Biochemist: The target is a PqqD family protein from Gammaproteobacteria.

Target sequence: MDKTQYFYRTAIFTRKDNQVSLVDIEKPDDTTPMEDWMAIVVSLADGRHTVNELIAYMGSQYRSAPQELEDTLHSVLERLQEGKIVQLSEQAVELPYYLAEPIESLDIEKAKKLIKEDGYIHH

Starting minibinder sequence: NNMTPKEKKIKRELLRLHRESKRAKRESGGEKSPELWELFEQPMKVVADEPEGLRILLEIDRQ

Folding the sequences together gives this model.
């Protein structure tokens, strides 16, 4: 994995009471809370951060971070791509409206319209 | 129902880590510690190492 690539979210999320969750905008009560590590990845996945920046941020969170963090994050990013939660890009990415901010910050009817126009599918 | 024995083992491990992480965060008040780092990192390693790990984790979290 090229660490100079950018990573960006491809799944709609909520941020409520310091809990980041995956959500289907059509079923807003049916959320999937994220584990802390995944919440960090998805929160940083705004299309403006590189994989290098993710590794640096994660490594700074604890003074005794494991030596294998980089390899683990590379593999985790591959799994998140397979799961349609993130993607990689050689260039910075401008996110669609409905992925740019948590669902609580969105005009829901505008978001639903754009989701339908773009063909976004909740996984 | 259609999980392999290996996938069932992965699910048990992820469930254990999920419960331990919740307990540890309550007890610490959210302060960072070596114990919280280990509980933070272990689910990442399971997801990294196992092709079905993310799917199983998300199913657990959805419950």
């Amino acid at each position: 994995m090229d660490k100079t690539q950018y990573f960006y979210r491809t799944a709609i999320f909520t941020r409520k009471d310091n809990q980041v969750s995956l959500v289907d905008i059509e079923k807003p009560d049916d959320t999937t809370p994220m584990e802390d590590w995944m919440a960090i990845v998805v929160s940083l996945a705004d299309g403006r951060h590189t994989v290098n920046e993710l590794i640096a941020y994660m490594g700074s969170q604890y003074r005794s971070a494991p030596q294998e963090l980089e390899d683990t994050l590379h593999s985790v990013l591959e799994r998140l791509q397979e799961g349609k939660i993130v993607q990689l890009s050689e260039q910075a990415v401008e996110l669609p409206y409905y992925l740019a901010e948590p669902i609580e910050s969105l005009d829901i009817e505008k978001a639903k319209k754009l989701i339908k126009e773009d063909g976004y599918i909740h996984h | 129902n259609n999980m392999t024995p290996k996938e069932k083992k992965i699910k048990r491990e992820l469930l254990r880590l999920h419960r331990e992480s919740k307990r540890a965060k309550r007890e610490s008040g959210g302060e960072k510690s070596p114990e919280l780092w280990e509980l933070f990192e272990q689910p990442m390693k399971v997801v990294a190492d196992e092709p079905e790990g993310l799917r199983i984790l998300l199913e657990i979290d959805r419950q």

Structural biologist: All the structures and binding outcomes we discuss are computed, not measured.

Biochemist: The first trial is S33E, in a binder loop. What happens?

Structural biologist: It is predicted to diminish binding. Serine only grazes target Y62, and the glutamate variant cannot be placed reliably on the target. So faint a contact does not explain the loss. The starting design remains the parent, the best design so far, on which each trial builds.

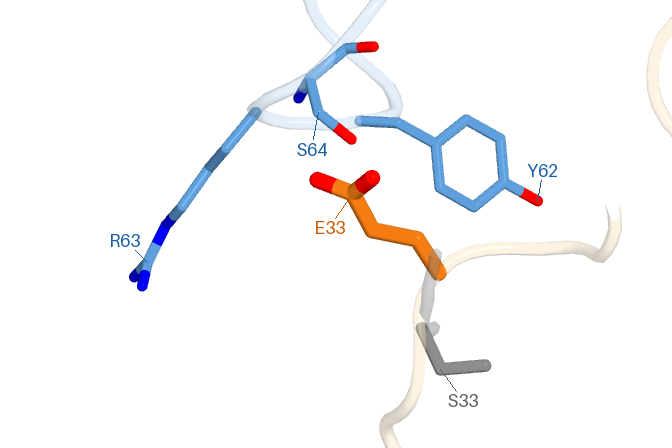
Binder S33E overlaid on the parent's pose near target Y62, R63 and S64, with the old side chain gray, the new one orange and target residues blue. In every panel, a dashed line is a polar contact in that particular model; the discussion ignores those that don't recur across predictions.

Biochemist: What about P43V in helix 2 together with R62Q in helix 3?

Structural biologist: Together they diminish predicted binding, so neither is kept. Binder P43 brushes target W37, while binder R62 forms a salt bridge with target D30 and rests against T32. The variant has no dependable bound model. Losing the charge pair may matter, but the two replacements cannot be separated here.

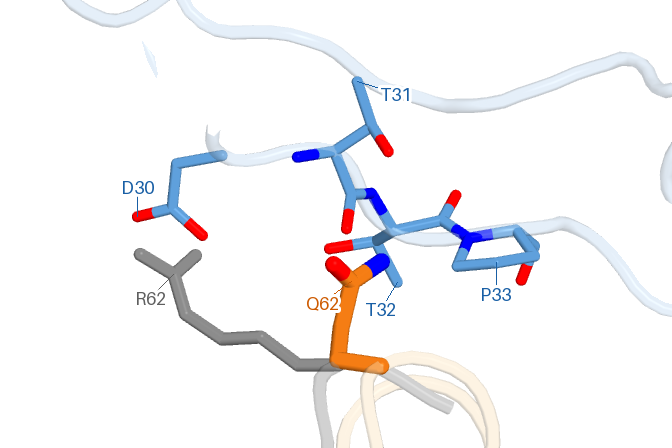
Binder R62Q overlaid on the parent's pose, with target D30 through P33.

Biochemist: And V47W, in helix 2?

Structural biologist: Binding is expected to diminish. Valine lies against target W37 and R79, and its backbone hydrogen-bonds to R79. Tryptophan may be too bulky there, although its placement is uncertain. Valine stays.

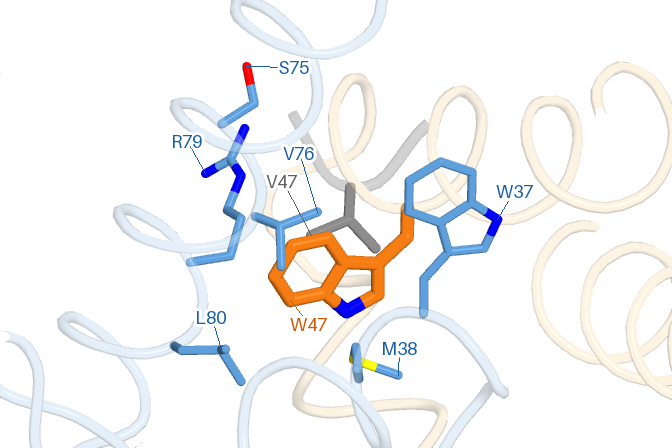
Binder V47W among target W37, M38, V76 and R79.

Biochemist: How does K25I fare in helix 1?

Structural biologist: This replacement is predicted to diminish binding and is dropped. Lysine makes a salt bridge with target D36, which isoleucine cannot do. That is a plausible cause, though no trustworthy arrangement emerges for the variant.

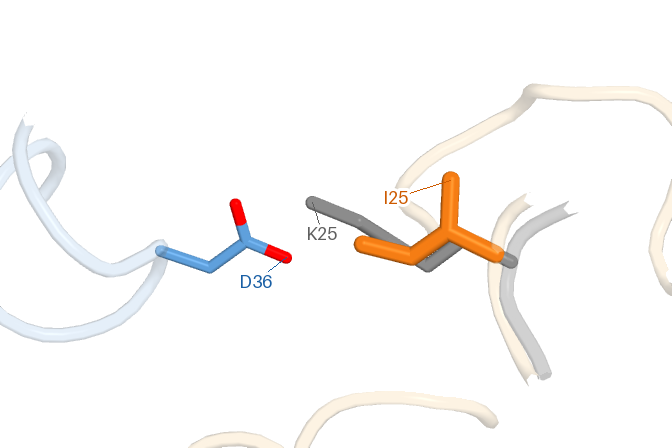
Binder K25I superimposed on the parent's pose beside target D36.

Biochemist: What does D61N do in helix 3?

Structural biologist: It is predicted to boost binding greatly. Aspartate touches target P33 but puts a negative charge near target E35. Asparagine, similar in size but neutral, keeps the P33 contact and hydrogen-bonds to that residue's backbone. Relief of charge repulsion is the likely benefit.

Elsewhere, binder P34 and E35 engage target R63, and binder W37 meets target I40. Binder H18 loses its hydrogen bond to target E35, and binder K32 leaves target Q61 and Y62. This variant becomes the parent.

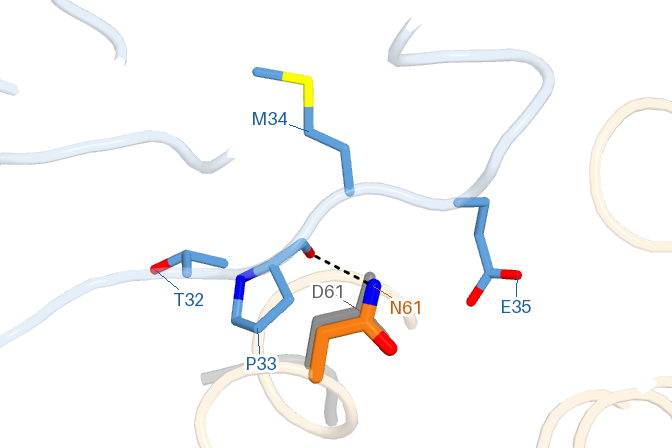
Binder D61N beside target T32, P33, M34 and E35.

Biochemist: Suppose E41W and V47W come together in helix 2?

Structural biologist: Predicted binding diminishes sharply, and both are discarded. Binder E41 touches and hydrogen-bonds to target Y62; tryptophan gives up that bond and spreads across Y62, P66, E68, L69 and T72. Binder W47 keeps valine's contacts and adds target M38 and V76. The extra packing does not explain the loss. V47W is suspect because it is unfavorable alone, but E41W may contribute.

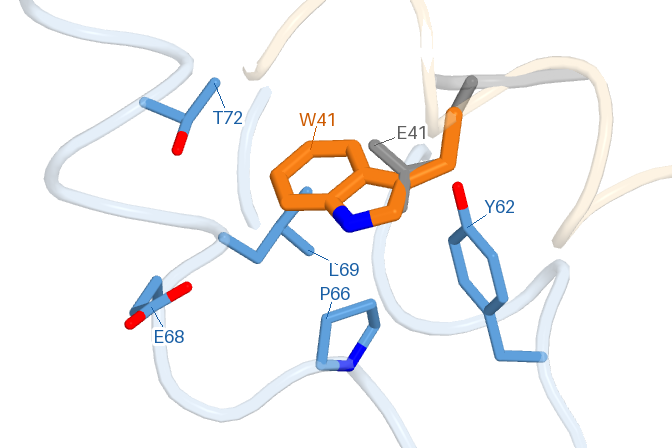
Binder E41W with target Y62, P66, E68, L69 and T72.

Biochemist: And F40M with E41F, in the same helix?

Structural biologist: The pair is predicted to boost binding, and both enter the parent. Binder F40 only skims target D36 and W37, whereas methionine settles against them. Binder F41 trades glutamate's hydrogen bond to target Y62 for packing against Y62, E68, L69 and T72, a partly nonpolar patch that plausibly suits a phenyl ring. Binder W37 also gains a backbone hydrogen bond to target Y62, and binder L57 reaches target W37. Neither replacement can take sole credit.

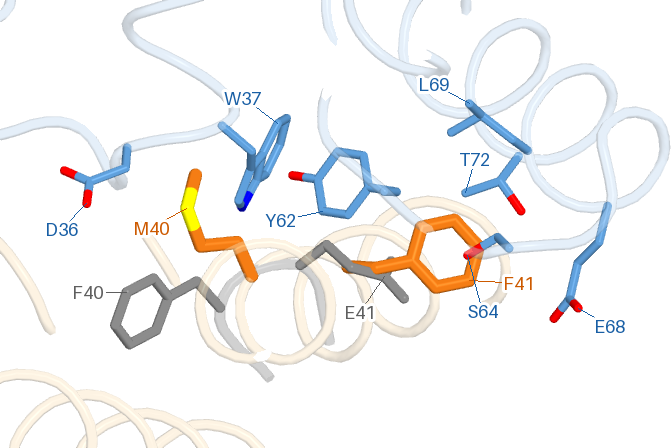
Binder F40M and E41F with target D36, W37, Y62, E68, L69 and T72.

Biochemist: What follows from P34V, early in helix 2?

Structural biologist: It greatly diminishes modelled binding, so proline is retained. Proline leans on target R63, while the valine variant finds no convincing position. Proline often suits the start of a helix, so the cost may involve local shape as well as that contact.

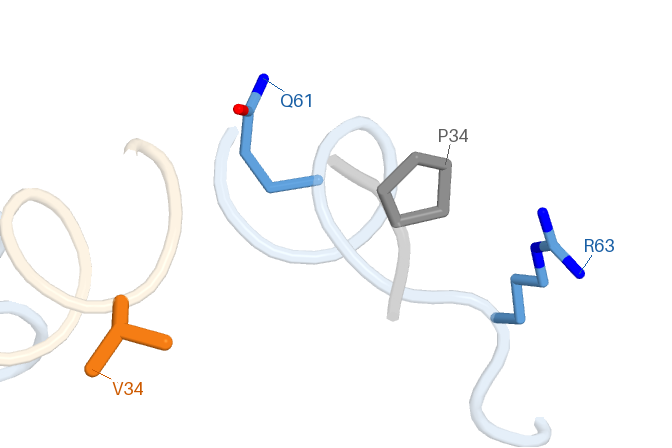
Binder P34V overlaid on the parent's pose near target Q61 and R63.

Biochemist: How about L58M in helix 3?

Structural biologist: Predicted binding is about the same. Leucine contacts target T32 and M38; methionine keeps T32 and exchanges M38 for I85. One hydrophobic contact seems to substitute for another, and the parent stands.

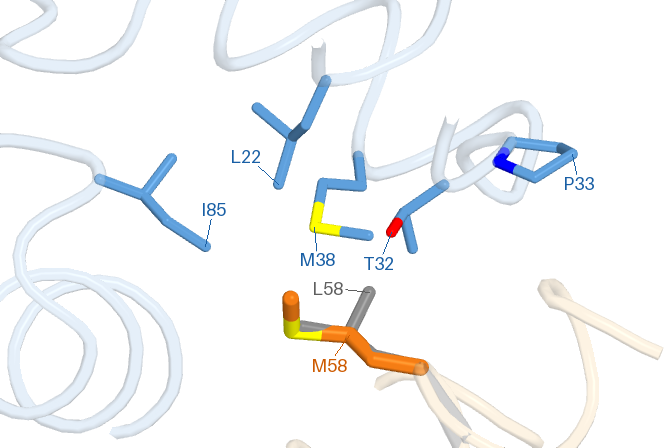
Binder L58M among target L22, T32, M38 and I85.

Biochemist: What is the effect of M44S, in the middle of helix 2?

Structural biologist: It is predicted to diminish binding severely. Methionine reaches among target W37, M58, T72 and L73, a largely hydrophobic cluster. Small, polar serine would probably leave that space unfilled, though its own contacts cannot be assigned with confidence. Methionine stays.

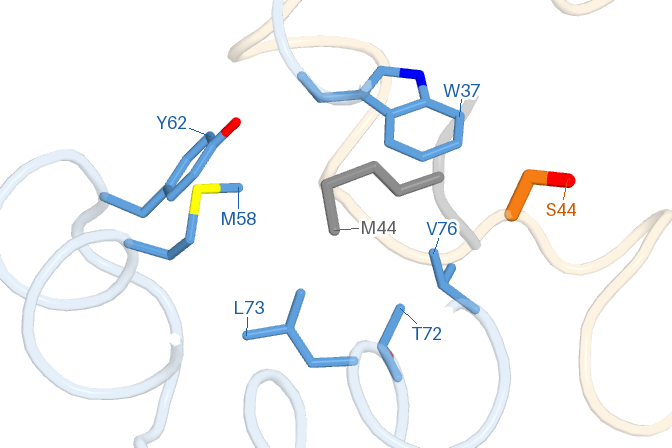
Binder M44S superimposed on the parent's pose among target W37, M58, T72 and L73.

Biochemist: And L54A, in helix 3?

Structural biologist: Computed binding diminishes, so leucine is kept. It nestles against target M38 and L80, whereas alanine touches R79 instead. Binder V47 also loses its backbone hydrogen bond to target R79, and binder E52 approaches the like-charged target E82. The larger side chain probably both covers nonpolar surface and keeps its neighbors seated.

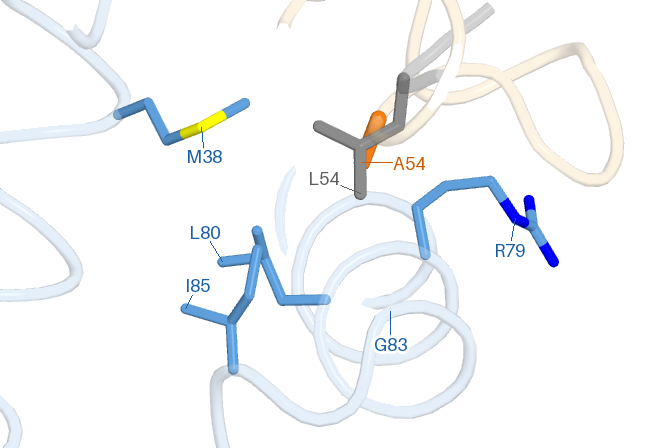
Binder L54A with target M38, R79 and L80.

Biochemist: Back in helix 2, what does F41T do?

Structural biologist: Binding is predicted to diminish greatly. Phenylalanine spans target Y62, E68, L69 and T72, and with threonine there is no reliable model of the complex. This suggests that a short polar side chain cannot stand in for the ring, which remains in the parent.

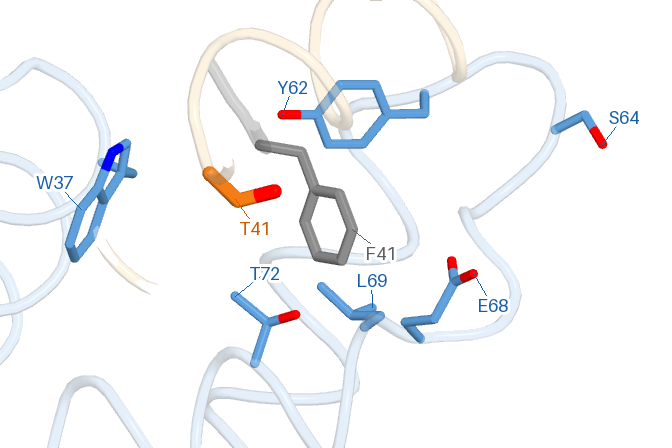
Binder F41T overlaid on the parent's pose near target Y62, E68, L69 and T72.

Biochemist: What about R62K in helix 3?

Structural biologist: It leaves expected binding essentially unchanged. Lysine preserves the salt bridge to target D30 but loses arginine's hydrogen bond and packing with T32. The positive charge therefore looks like the useful feature, consistent with the earlier pair containing R62Q. The parent keeps arginine.

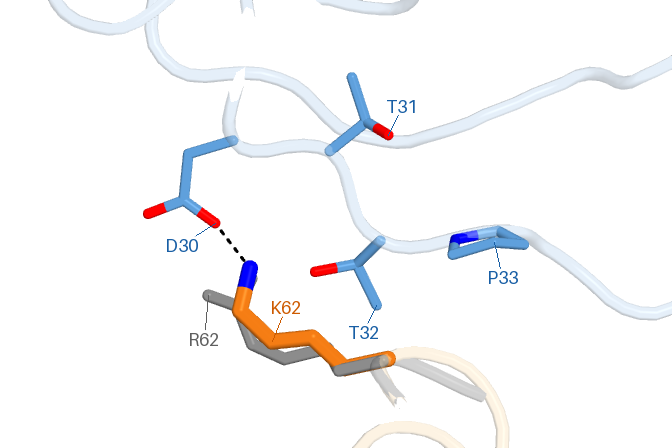
Binder R62K beside target D30, T31, T32 and P33.

Biochemist: How does P43Q turn out in helix 2?

Structural biologist: A boost in binding is predicted, making this the new parent. Where proline hardly reaches target W37, glutamine lies against both E35 and W37 and hydrogen-bonds to each. Other contacts shift: binder M44 exchanges target T72 for V76, binder P51 meets target R79, and binder P34 and F41 leave target R63 and Y62, respectively. Longer reach may help, as may removing a proline from inside a helix.

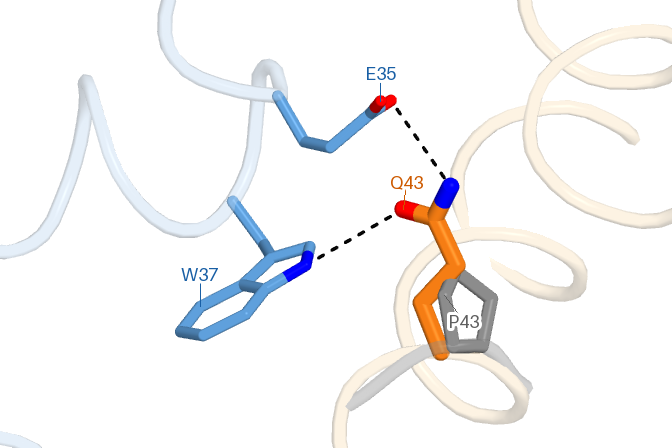
Binder P43Q with target E35 and W37.

Biochemist: And N61S, in helix 3?

Structural biologist: Modelled binding holds about level. Serine retains the packing on target P33 and the hydrogen bond to its backbone, but not asparagine's contact with E35. That contact appears dispensable. The parent is unchanged.

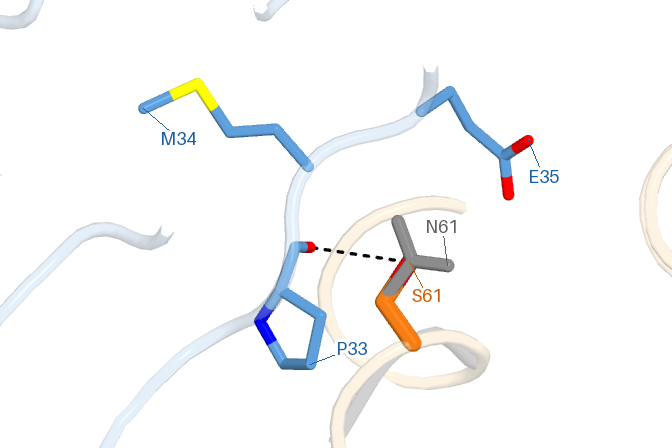
Binder N61S near target P33, M34 and E35.

Biochemist: What about N61V at the same position?

Structural biologist: Little change is predicted, and asparagine stays. Valine touches target P33 and E35, as asparagine does, without the hydrogen bond. Since three different neutral residues fare alike, the gain from D61N probably comes mainly from removing the negative charge.

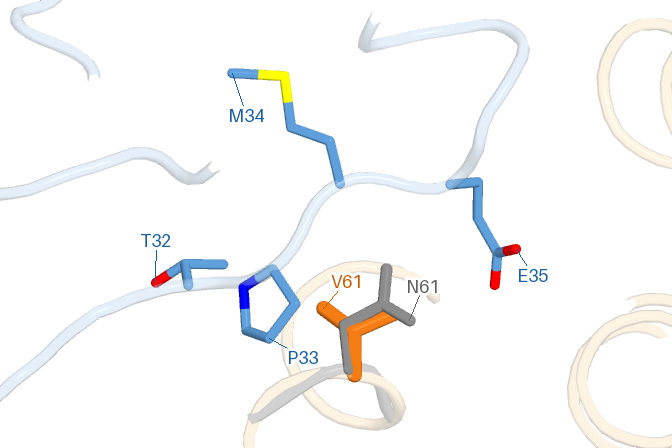
Binder N61V near target T32, P33, M34 and E35.

Biochemist: What does E50K do in the loop between helices 2 and 3?

Structural biologist: It makes no real difference to predicted binding and is not adopted. Either side chain only grazes target R79, perhaps too loosely for the charge reversal to matter.

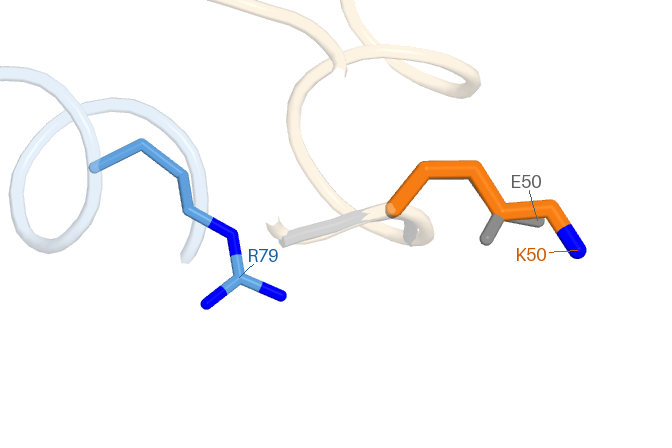
Binder E50K beside target R79.

Biochemist: And K45L in helix 2?

Structural biologist: Computed binding stays much the same. Lysine lightly brushes target E68 and T72, while leucine sits more firmly on T72. The added packing apparently offers little, so lysine remains.

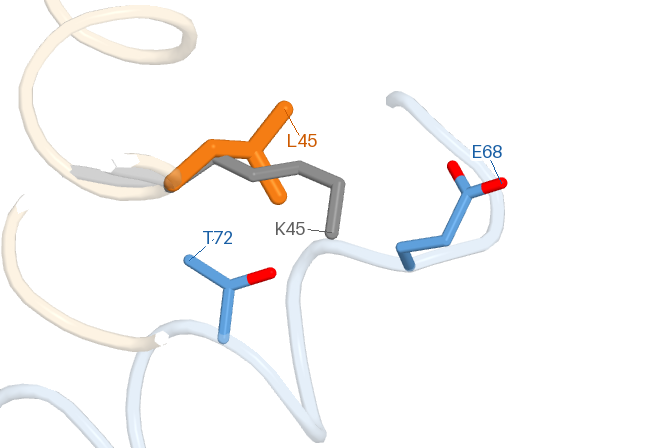
Binder K45L with target E68 and T72.

Biochemist: What happens with Q43M in helix 2 plus E50N in the following loop?

Structural biologist: Binding is predicted to be roughly unchanged, and neither is carried forward. Methionine keeps glutamine's packing against target E35 and W37 without its hydrogen bonds, and binder N50, like glutamate, scarcely meets target R79. Reach may thus count for more than hydrogen bonding at binder position 43, though the paired replacement leaves some doubt.

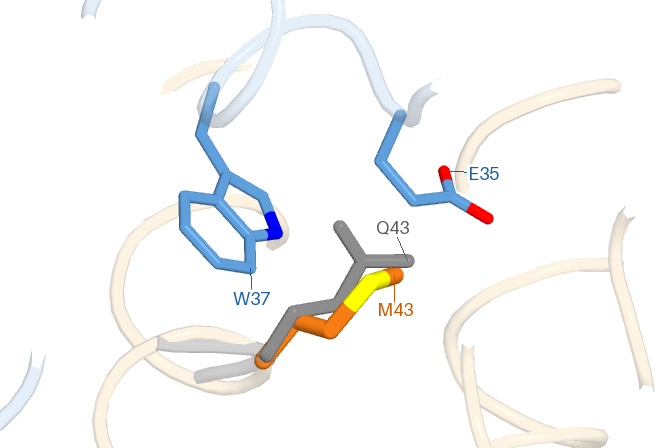
Binder Q43M with target E35 and W37.

Biochemist: Which design is best overall?

Structural biologist: The one carrying F40M, E41F, P43Q and D61N. Together they are predicted to boost binding greatly over the start, and the interface is modelled with confidence.

Final sequence: NNMTPKEKKIKRELLRLHRESKRAKRESGGEKSPELWELMFQQMKVVADEPEGLRILLEINRQ

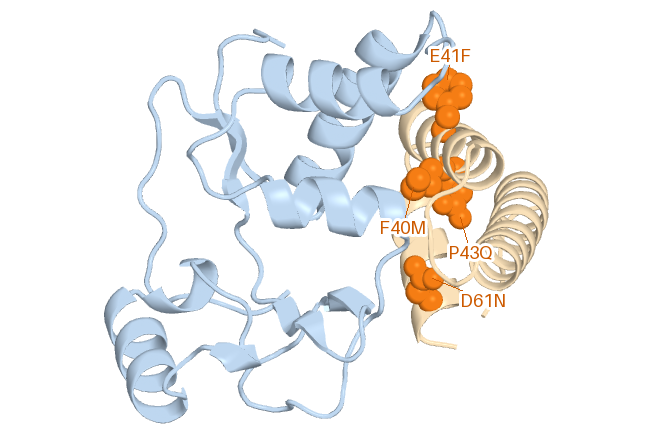
The whole final complex, with the target pale blue, the binder pale orange and side chains that differ from the start as orange spheres.

Biochemist: So what does this target want from a binder?

Structural biologist: The predictions favor a hydrophobic face built from helices 2 and 3. In helix 2, that means phenylalanine at 41 against target L69 and its neighbors, methionine at 44 among target W37, M58, L73 and V76, and a compact valine at 47 beside target W37 and R79. Long, flexible side chains at binder 40 and 43 also meet target W37. In helix 3, leucine at 54 covers target L80, and binder position 58 takes leucine or methionine.

Around that face, they favor complementing the target's acidic residues: lysine at binder 25 for target D36, arginine or lysine at binder 62 for target D30, and a neutral residue at binder 61 near target E35. Binder positions 45 and 50 tolerate the replacements tried.

On the binder, the predictions argue against small side chains at 41, 44 or 54, tryptophan at 47, glutamate at 33, aspartate at 61, and exchanging the proline at 34 for valine.